Antibody variants against Listeria grayi p60

The target was the NlpC/P60 domain of probable endopeptidase p60 from Listeria grayi: SASFSALYAEAKKHLGKPYTWGARGPSTFDCSGFTSYVFNQVGLSLSGNSATQYANSTKISESQAQPGDLVFFNYGSGIAHVGIYIGGGQMIDAQDNGVSIDNIHGNGWGQYLVGFGRV

The starting antibody Fv, with each chain numbered sequentially (H: heavy, L: light, target unprefixed), was: VH: QVQLVQSGAEVKKPGASVKVSCKASGYIFELYGINWMRQAPGQGLEWMGWINKLLDKSTYADKFQGRVTFTLDTSISTAYMELSRLRSDDTAVYYCARLEEFESEPDEDGAIWGQGTLVTVSS VL: DVVMTQSPLSLPVTLGQPASISCRSSQSLVFFGGNNRLHWYLQKPGQSPQLLIYLVSNRYSGVPDRFSGSGSGTDFTLKISRVEAEDVGVYYCMQQLPGPLTFGQGTKLEIK

Folding the sequences together gives this model.
């Protein structure tokens, strides 16, 4: 949709930017800082850390997920990671190597996938 | 302030069970998991497992599988650890903790441990 | 389970002198994107463990800058540039890969 197009265009501006825990952009990001920053830049409200973002979003099944939904992961102690779903099993997210596009089921991500949230 | 306050010391006989409580305050209890660790006298720290209400999930370390149960009472923001069929080598200080994942904006007080609960198992 | 091995296990240090603690893991602690999920805790006498260093080298809030961490993969080091009396206690490295969390055996630091 037009709303996703603007969101993704904003997200792509930050590809390759470094990851810093606690960072909220625009120079560096953590995972929830990236999603918040990108949403806010296009006039959509999103705040809080990844656990808060999950708790406050509408739970969406993977089969009903759309580009622009948030996608969440648990590493063993609770919600630990969040990205922006871009369709085709991919997300754009801030992770240890910076902002990148990652396969939500590949490269070890799938075992940690919790689900999707719609803002 | 964010705190985890544990129940008091317990003395038990072999074969009994013990239930340790861990009351949280100062944060939204349901958003974060609770890890349980123990430390035998003069020994290091050992992870027992965790429970997370948001994900409706518990995981137990293999060593304790079948003997330990984690539960929550969200109405009073309290986590519980119950260890059954106690042996003398279960004598330890038991800790609850909320640990950081370091993947999102830091929470106010981050990594927080309870004060510990001594459980002594003797005949 | 990931085995964490610390050395030395006992570390008597003269006040004001540097100290160094080694931690070695049985497998790489590199997780998605390259961060090593290795943390350092201090347990002062009679207290619960407190976080000092997270993700190898980042000082936690309120931790003095005389504490520093380094390393990658399987080999990690905690350094104290000038030991003070308040630094007495047992230091633990801990790995936080998915799965069982494990700690080193502990290094007891004391003033000699």
């Amino acid at each position: 949709s037009a709303s996703f197009s603007a969101l993704y265009a904003e997200a792509k501006k930050h590809l390759g930017k470094p990851y810093t825990w606690g960072a909220r952009g625009p120079s560096t990001f953590d995972c929830s800082g990236f999603t918040s920053y990108v949403f806010n830049q296009v006039g959509l409200s999103l705040s809080g850390n990844s656990a808060t973002q999950y708790a406050n979003s509408t739970k969406i099944s993977e089969s009903q997920a759309q580009p622009g939904d948030l996608v969440f992961f648990n590493y063993g102690s609770g919600i630990a990671h969040v990205g922006i779903y871009i369709g085709g099993g991919q997300m754009i997210d801030a992770q240890d190597n910076g902002v990148s596009i990652d396969n939500i089921h590949g490269n070890g991500w799938g075992q940690y996938l919790v689900g999707f949230g719609r803002v | 302030q964010v705190q985890l306050v544990q129940s008091g010391a317990e003395v038990k006989k072999p074969g009994a069970s013990v239930k340790v409580s861990c009351k949280a305050s100062g944060y939204i209890f349901e958003l974060y998991g609770i890890n349980w660790m123990r430390q035998a006298p003069g020994q290091g720290l050992e992870w027992m497992g965790w429970i997370n209400k948001l994900l409706d999930k518990s995981t137990y370390a293999d060593k304790f599988q079948g003997r330990v149960t984690f539960t929550l009472d969200t109405s009073i923001s309290t986590a519980y650890m119950e260890l059954s069929r106690l042996r003398s080598d279960d004598t330890a200080v038991y800790y609850c903790a909320r640990l950081e994942e370091f993947e999102s904006e830091p929470d106010e007080d981050g990594a927080i441990w309870g004060q510990g609960t001594l459980v002594t198992v003797s005949s | 389970d990931v085995v964490m091995t610390q050395s030395p296990l006992s570390l008597p240090v003269t006040l004001g002198q540097p100290a160094s603690i080694s931690c070695r893991s049985s497998q790489s602690l590199v997780f998605f994107g390259g961060n090593n999920r290795l943390h350092w805790y201090l347990q002062k006498p009679g207290q619960s463990p407190q976080l000092l260093i997270y993700l190898v080298s980042n000082r936690y809030s309120g931790v003095p800058d005389r504490f520093s961490g380094s390393g990658s993969g399987t080999d990690f080091t905690l350094k104290i540039s000038r030991v003070e009396a308040e630094d007495v206690g047992v230091y633990y490295c801990m790995q936080q890969l998915p799965g069982p969390l494990t700690f080193g055996q502990g290094t007891k630091l004391e003033i000699k």

The structures and binding effects described here, however plausible, were computed rather than measured.

The first candidate swapped H:phenylalanine 102 to methionine in CDR-H3 and L:tyrosine 54 to valine in the framework. Predicted binding was essentially unchanged. Both aromatic rings had rested against the target's Trp21. Valine kept that contact, while methionine hydrogen-bonded to Trp21 through its backbone, so neither ring appeared essential. The starting sequence remained the working design.

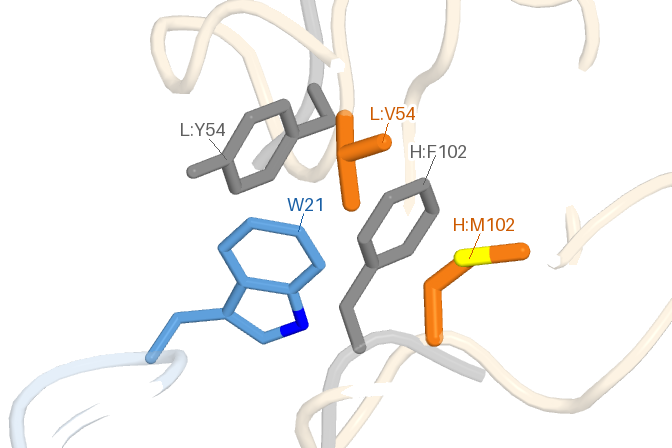
H:phenylalanine 102 to methionine and L:tyrosine 54 to valine beside Trp21, with old side chains gray, new ones orange and target residues blue. In every panel, a dashed line is a polar contact in that particular model; the text follows the consensus of the predictions, so the two can differ.

Two CDR-H3 swaps, H:glutamate 101 to threonine and H:glutamate 105 to serine, came out ahead in the prediction and entered the working design. H:Thr101 still touched Ser77 but gave up glutamate's hydrogen bonds to it. H:Glu105 had bonded to Asp30 only through its backbone, whereas H:Ser105 also used its hydroxyl to engage Arg24 and Asp30. Removing a negative charge near Asp30 may have helped, though neither swap was tested alone.

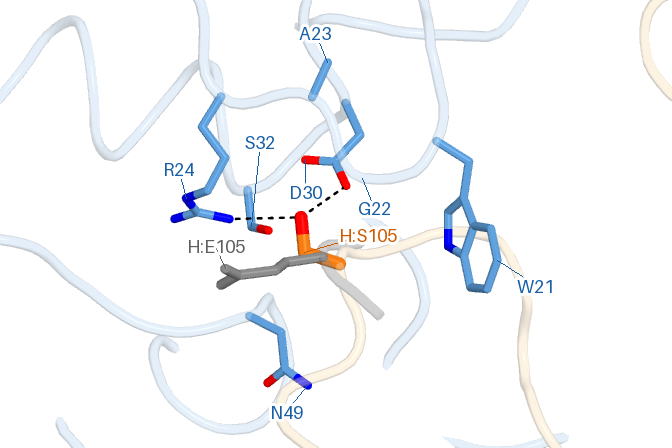
H:glutamate 105 to serine, with target Arg24, Asp30 and Asn49.

The next candidate changed H:serine 105 to phenylalanine and H:aspartate 107 to leucine. The predicted effect was neutral, and neither was kept. The ring lay against Gly22, Arg24 and Asn49, replacing the hydroxyl's bonds, while leucine lost aspartate's hydrogen bond to Thr52. Added packing may have roughly repaid the lost polar contacts.

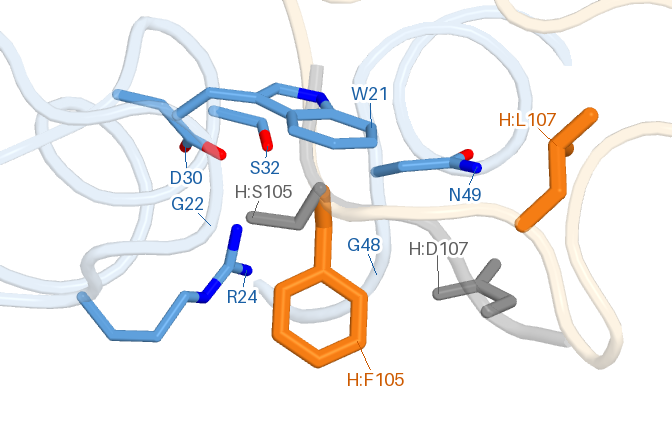
H:serine 105 to phenylalanine and H:aspartate 107 to leucine, near target Gly22, Arg24 and Asn49.

Swapping H:serine 105 to asparagine and, in CDR-L3, L:proline 98 to isoleucine left the prediction level and the working design unchanged. Asparagine only grazed Asn49, and isoleucine did not maintain proline's packing against Tyr75 and Tyr112. H:Phe102 picked up Tyr75, but the contacts did not clearly explain why these losses were tolerated.

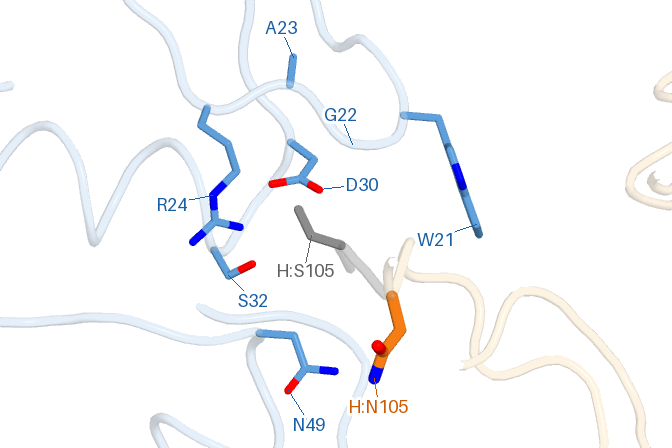
H:serine 105 to asparagine among target Arg24, Asp30 and Asn49.

Another candidate paired H:serine 105 to lysine with L:phenylalanine 31 to arginine in CDR-L1. It brought neither a predicted gain nor a loss and was set aside. Lysine leaned on Trp21 and Gly22. Arginine retained phenylalanine's contact with Tyr75, lost Tyr112 and formed a salt bridge to Asp96, possibly an even exchange. H:105 seemed to accept very different side chains.

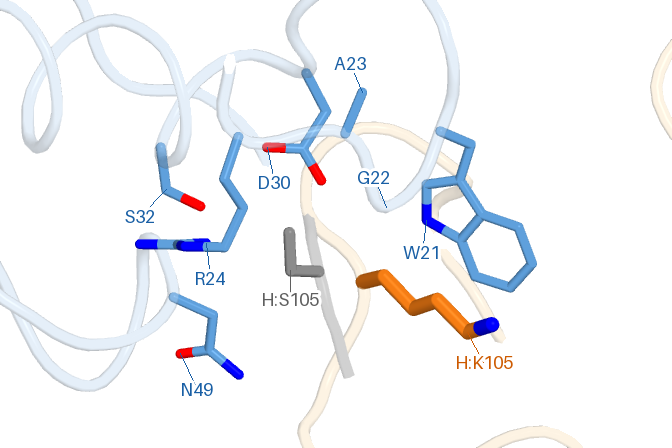
H:serine 105 to lysine, with target Trp21, Gly22 and Asp30.

Changing H:threonine 101 to aspartate and L:glycine 33 to asparagine was predicted to improve binding, and both swaps were carried forward. Where threonine had touched Ser77, aspartate sat against Tyr75 and Ala80. In CDR-L1, glycine had only brushed Asn97, but asparagine packed against Asp96 and hydrogen-bonded to it. An amide is a natural donor to a carboxylate, making this a plausible source of the gain, although the pairing left the credit shared.

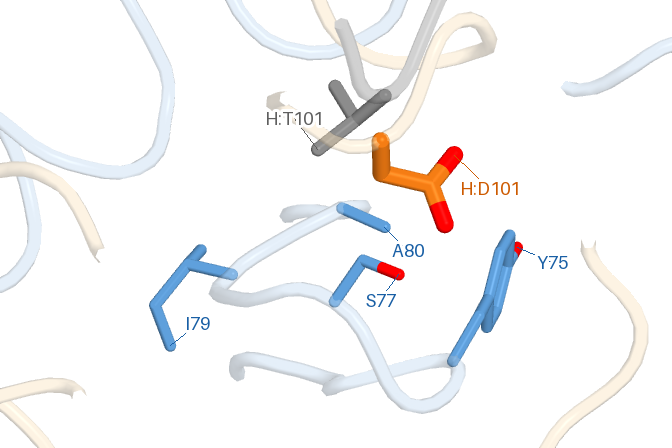
H:threonine 101 to aspartate beside target Tyr75, Ser77 and Ala80.

Next came H:tyrosine 32 to asparagine in CDR-H1 and H:tryptophan 50 to leucine in CDR-H2. This candidate tied with the working design in the prediction and was not adopted. Tyrosine's hydrogen bond to Asn49 disappeared, and leucine reached Ser77 but not Gly78, which tryptophan had also covered. A new backbone bond between H:Ser104 and Ala80 may have compensated.

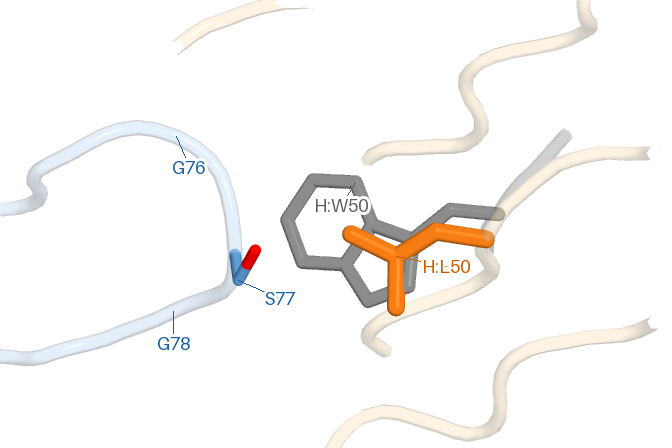
H:tryptophan 50 to leucine against target Gly76, Ser77 and Gly78.

Swapping H:serine 105 to glutamate and L:asparagine 33 to glycine restored two starting residues. The result was a poorer predicted binder, which was dropped. Glutamate made a salt bridge to Arg24 but lost serine's side-chain bonds to Asp30 and Ser32, and glycine surrendered the bond to Asp96. Either an acid near Asp30 or the missing amide could have been responsible.

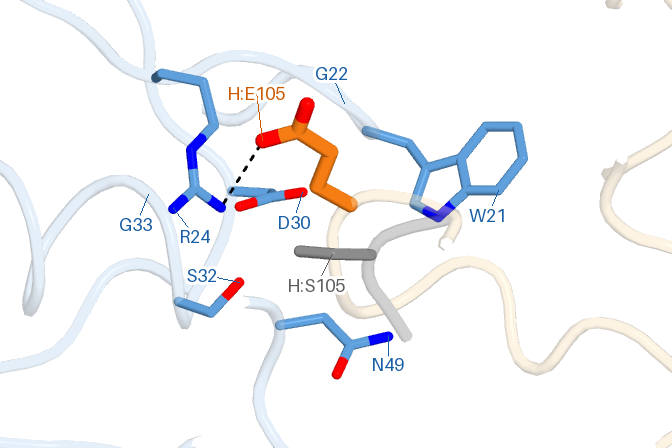
H:serine 105 to glutamate near target Arg24, Asp30 and Ser32.

The following candidate combined H:leucine 31 to isoleucine in CDR-H1 with L:asparagine 33 to glycine. It came out behind in the prediction, so the working design stood. Isoleucine touched the helical residues Ala51 and Ala55 instead of Thr52, and the Asp96 bond vanished again. Two setbacks sharing the glycine swap suggested that L:Asn33 mattered, without isolating it.

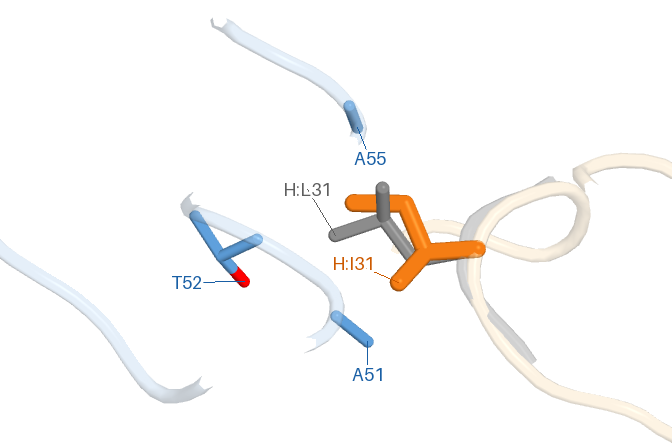
H:leucine 31 to isoleucine, with target Ala51, Thr52 and Ala55.

For H:aspartate 101 to methionine with H:serine 104 to valine, the predicted effect was probably negative, and neither was retained. Methionine lay against Ser77 and Gly78 rather than Tyr75 and Ala80. Valine kept Ala80 and added Asn49, but serine's backbone bond to Trp21 was gone, as was that of H:Glu103 to Tyr19. Bulkier nonpolar side chains may have shifted CDR-H3.

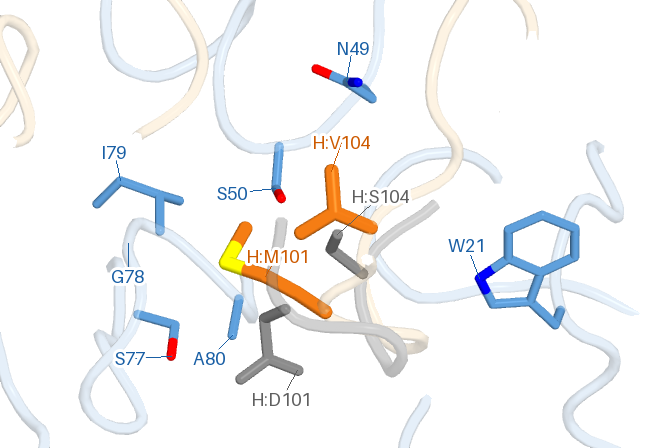
H:aspartate 101 to methionine and H:serine 104 to valine among target Trp21, Asn49, Ser77 and Ala80.

Neighbouring CDR-H3 swaps, H:serine 105 to asparagine and H:proline 106 to tryptophan, produced a predicted gain and joined the working design. Serine had bonded to Asp30 and Ser32, and proline had rested on Trp21 and Gly22, yet both replacements merely skimmed Trp21 and Asn49. The contacts did not explain the improvement. Replacing proline frees the backbone, so a change in loop shape was one possibility.

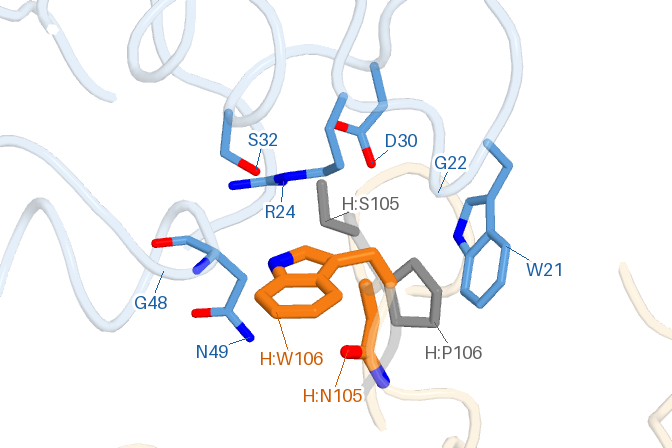
H:serine 105 to asparagine and H:proline 106 to tryptophan near target Trp21, Asp30 and Asn49.

A candidate carrying H:leucine 54 to glutamine in CDR-H2 and L:asparagine 33 to valine came out far behind in the prediction and was discarded. Leucine had covered Ala51, Tyr54 and Ala55 on a target helix. Glutamine hydrogen-bonded to Tyr54 and Asn74 but left both alanines, while valine touched Asp96 without bonding to it. Each swap arguably mismatched its surroundings, putting a polar group at a nonpolar patch and a hydrocarbon beside a charge.

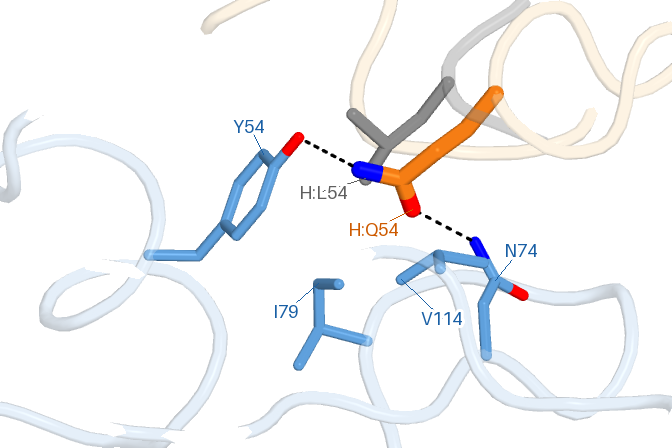
H:leucine 54 to glutamine, with the old binder laid onto the new pose, beside target Tyr54, Asn74 and Val114.

Changing H:aspartate 107 to histidine and L:phenylalanine 32 to leucine was predicted to impair binding, and the pair was not kept. Histidine turned a marginal contact with Asn49 into a hydrogen bond. In CDR-L1, leucine still met Gly108, Trp109 and Tyr112 but no longer reached Tyr75, and L:Asn33 lost its bond to Asp96. This aromatic cluster may be better filled by a broad, flat ring.

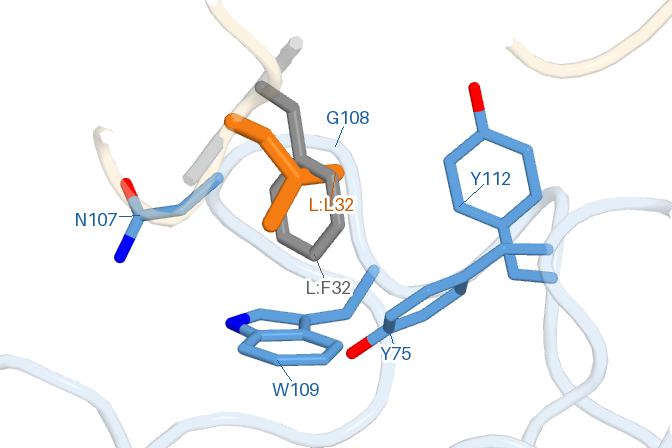
L:phenylalanine 32 to leucine among target Tyr75, Trp109 and Tyr112.

With H:aspartate 101 to glutamate and L:phenylalanine 31 to arginine, the predicted loss was large, leaving the working design in place. Glutamate kept aspartate's packing and added hydrogen bonds to Ser77 and Gly78, but H:Trp50 and H:Leu55 lost contacts on that same loop. Arginine bonded to Tyr112 and left Tyr75. Since arginine had been tolerated earlier, the longer acid was a suspect. However, arginine's earlier salt bridge to Asp96 was absent here, so either swap could have contributed.

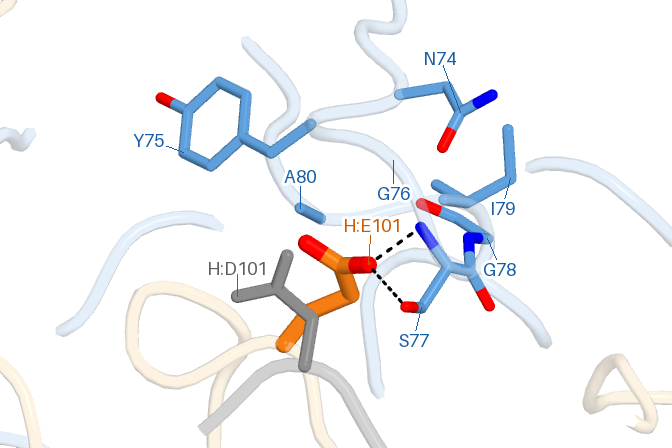
H:aspartate 101 to glutamate beside target Tyr75, Ser77, Gly78 and Ala80.

Swapping H:glutamate 103 to alanine and L:phenylalanine 31 to methionine gave a poorer predicted binder, which was not adopted. Alanine removed a negative charge close to Asp96 while still touching Tyr75, and methionine preserved the contacts with Tyr75 and Tyr112. Nearby, though, L:Asn33 lost its Asp96 bond and L:Arg37 left Tyr75. Those changes, or the missing ring, may have outweighed any relief of repulsion.

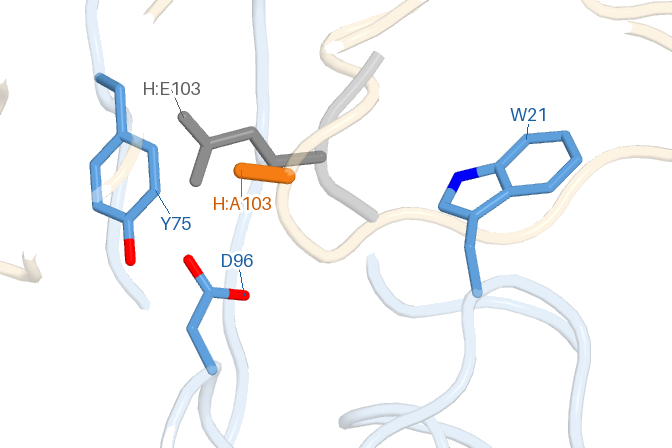
H:glutamate 103 to alanine, with target Trp21, Tyr75 and Asp96.

The best design overall carried H:Asp101, H:Asn105, H:Trp106 and L:Asn33. It was a far better predicted binder than the start, with a confidently modelled interface. Its sequence was: VH: QVQLVQSGAEVKKPGASVKVSCKASGYIFELYGINWMRQAPGQGLEWMGWINKLLDKSTYADKFQGRVTFTLDTSISTAYMELSRLRSDDTAVYYCARLEDFESNWDEDGAIWGQGTLVTVSS VL: DVVMTQSPLSLPVTLGQPASISCRSSQSLVFFNGNNRLHWYLQKPGQSPQLLIYLVSNRYSGVPDRFSGSGSGTDFTLKISRVEAEDVGVYYCMQQLPGPLTFGQGTKLEIK

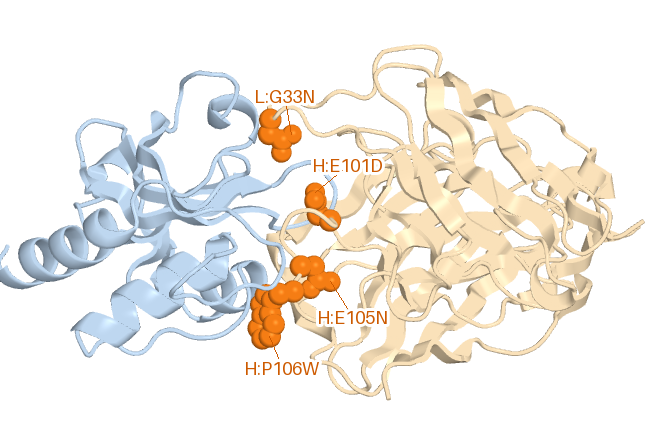
The whole final complex, with the target pale blue, the binder pale orange and side chains that differ from the start as orange spheres.

The predictions favored a binder that surrounded the target's Tyr75 loop and the surfaces beside it. On the light chain, that meant aromatic rings at L:31 and L:32 against Tyr75 and Tyr112, with the latter also reaching Trp109, and amides at L:33 and L:35 bonding to Asp96. On the heavy chain, it meant a nonpolar H:Leu54 on the helix, H:Leu55 against Ile79 and Val114, a short aspartate at H:101 and probably a small residue at H:104. H:Leu55 and L:Asn35 were never varied, so their roles rested on contacts alone. H:105 was fairly permissive, with asparagine favored alongside H:Trp106 for unclear reasons.

Because swaps came in pairs, these preferences remained inferences. The most consistent thing to avoid was losing the bond from L:Asn33 to Asp96, since every candidate that lost it fell behind in the prediction. The predictions also disfavored combinations that put glutamine at H:54, shrank L:32 or lengthened H:Asp101, even when new hydrogen bonds appeared.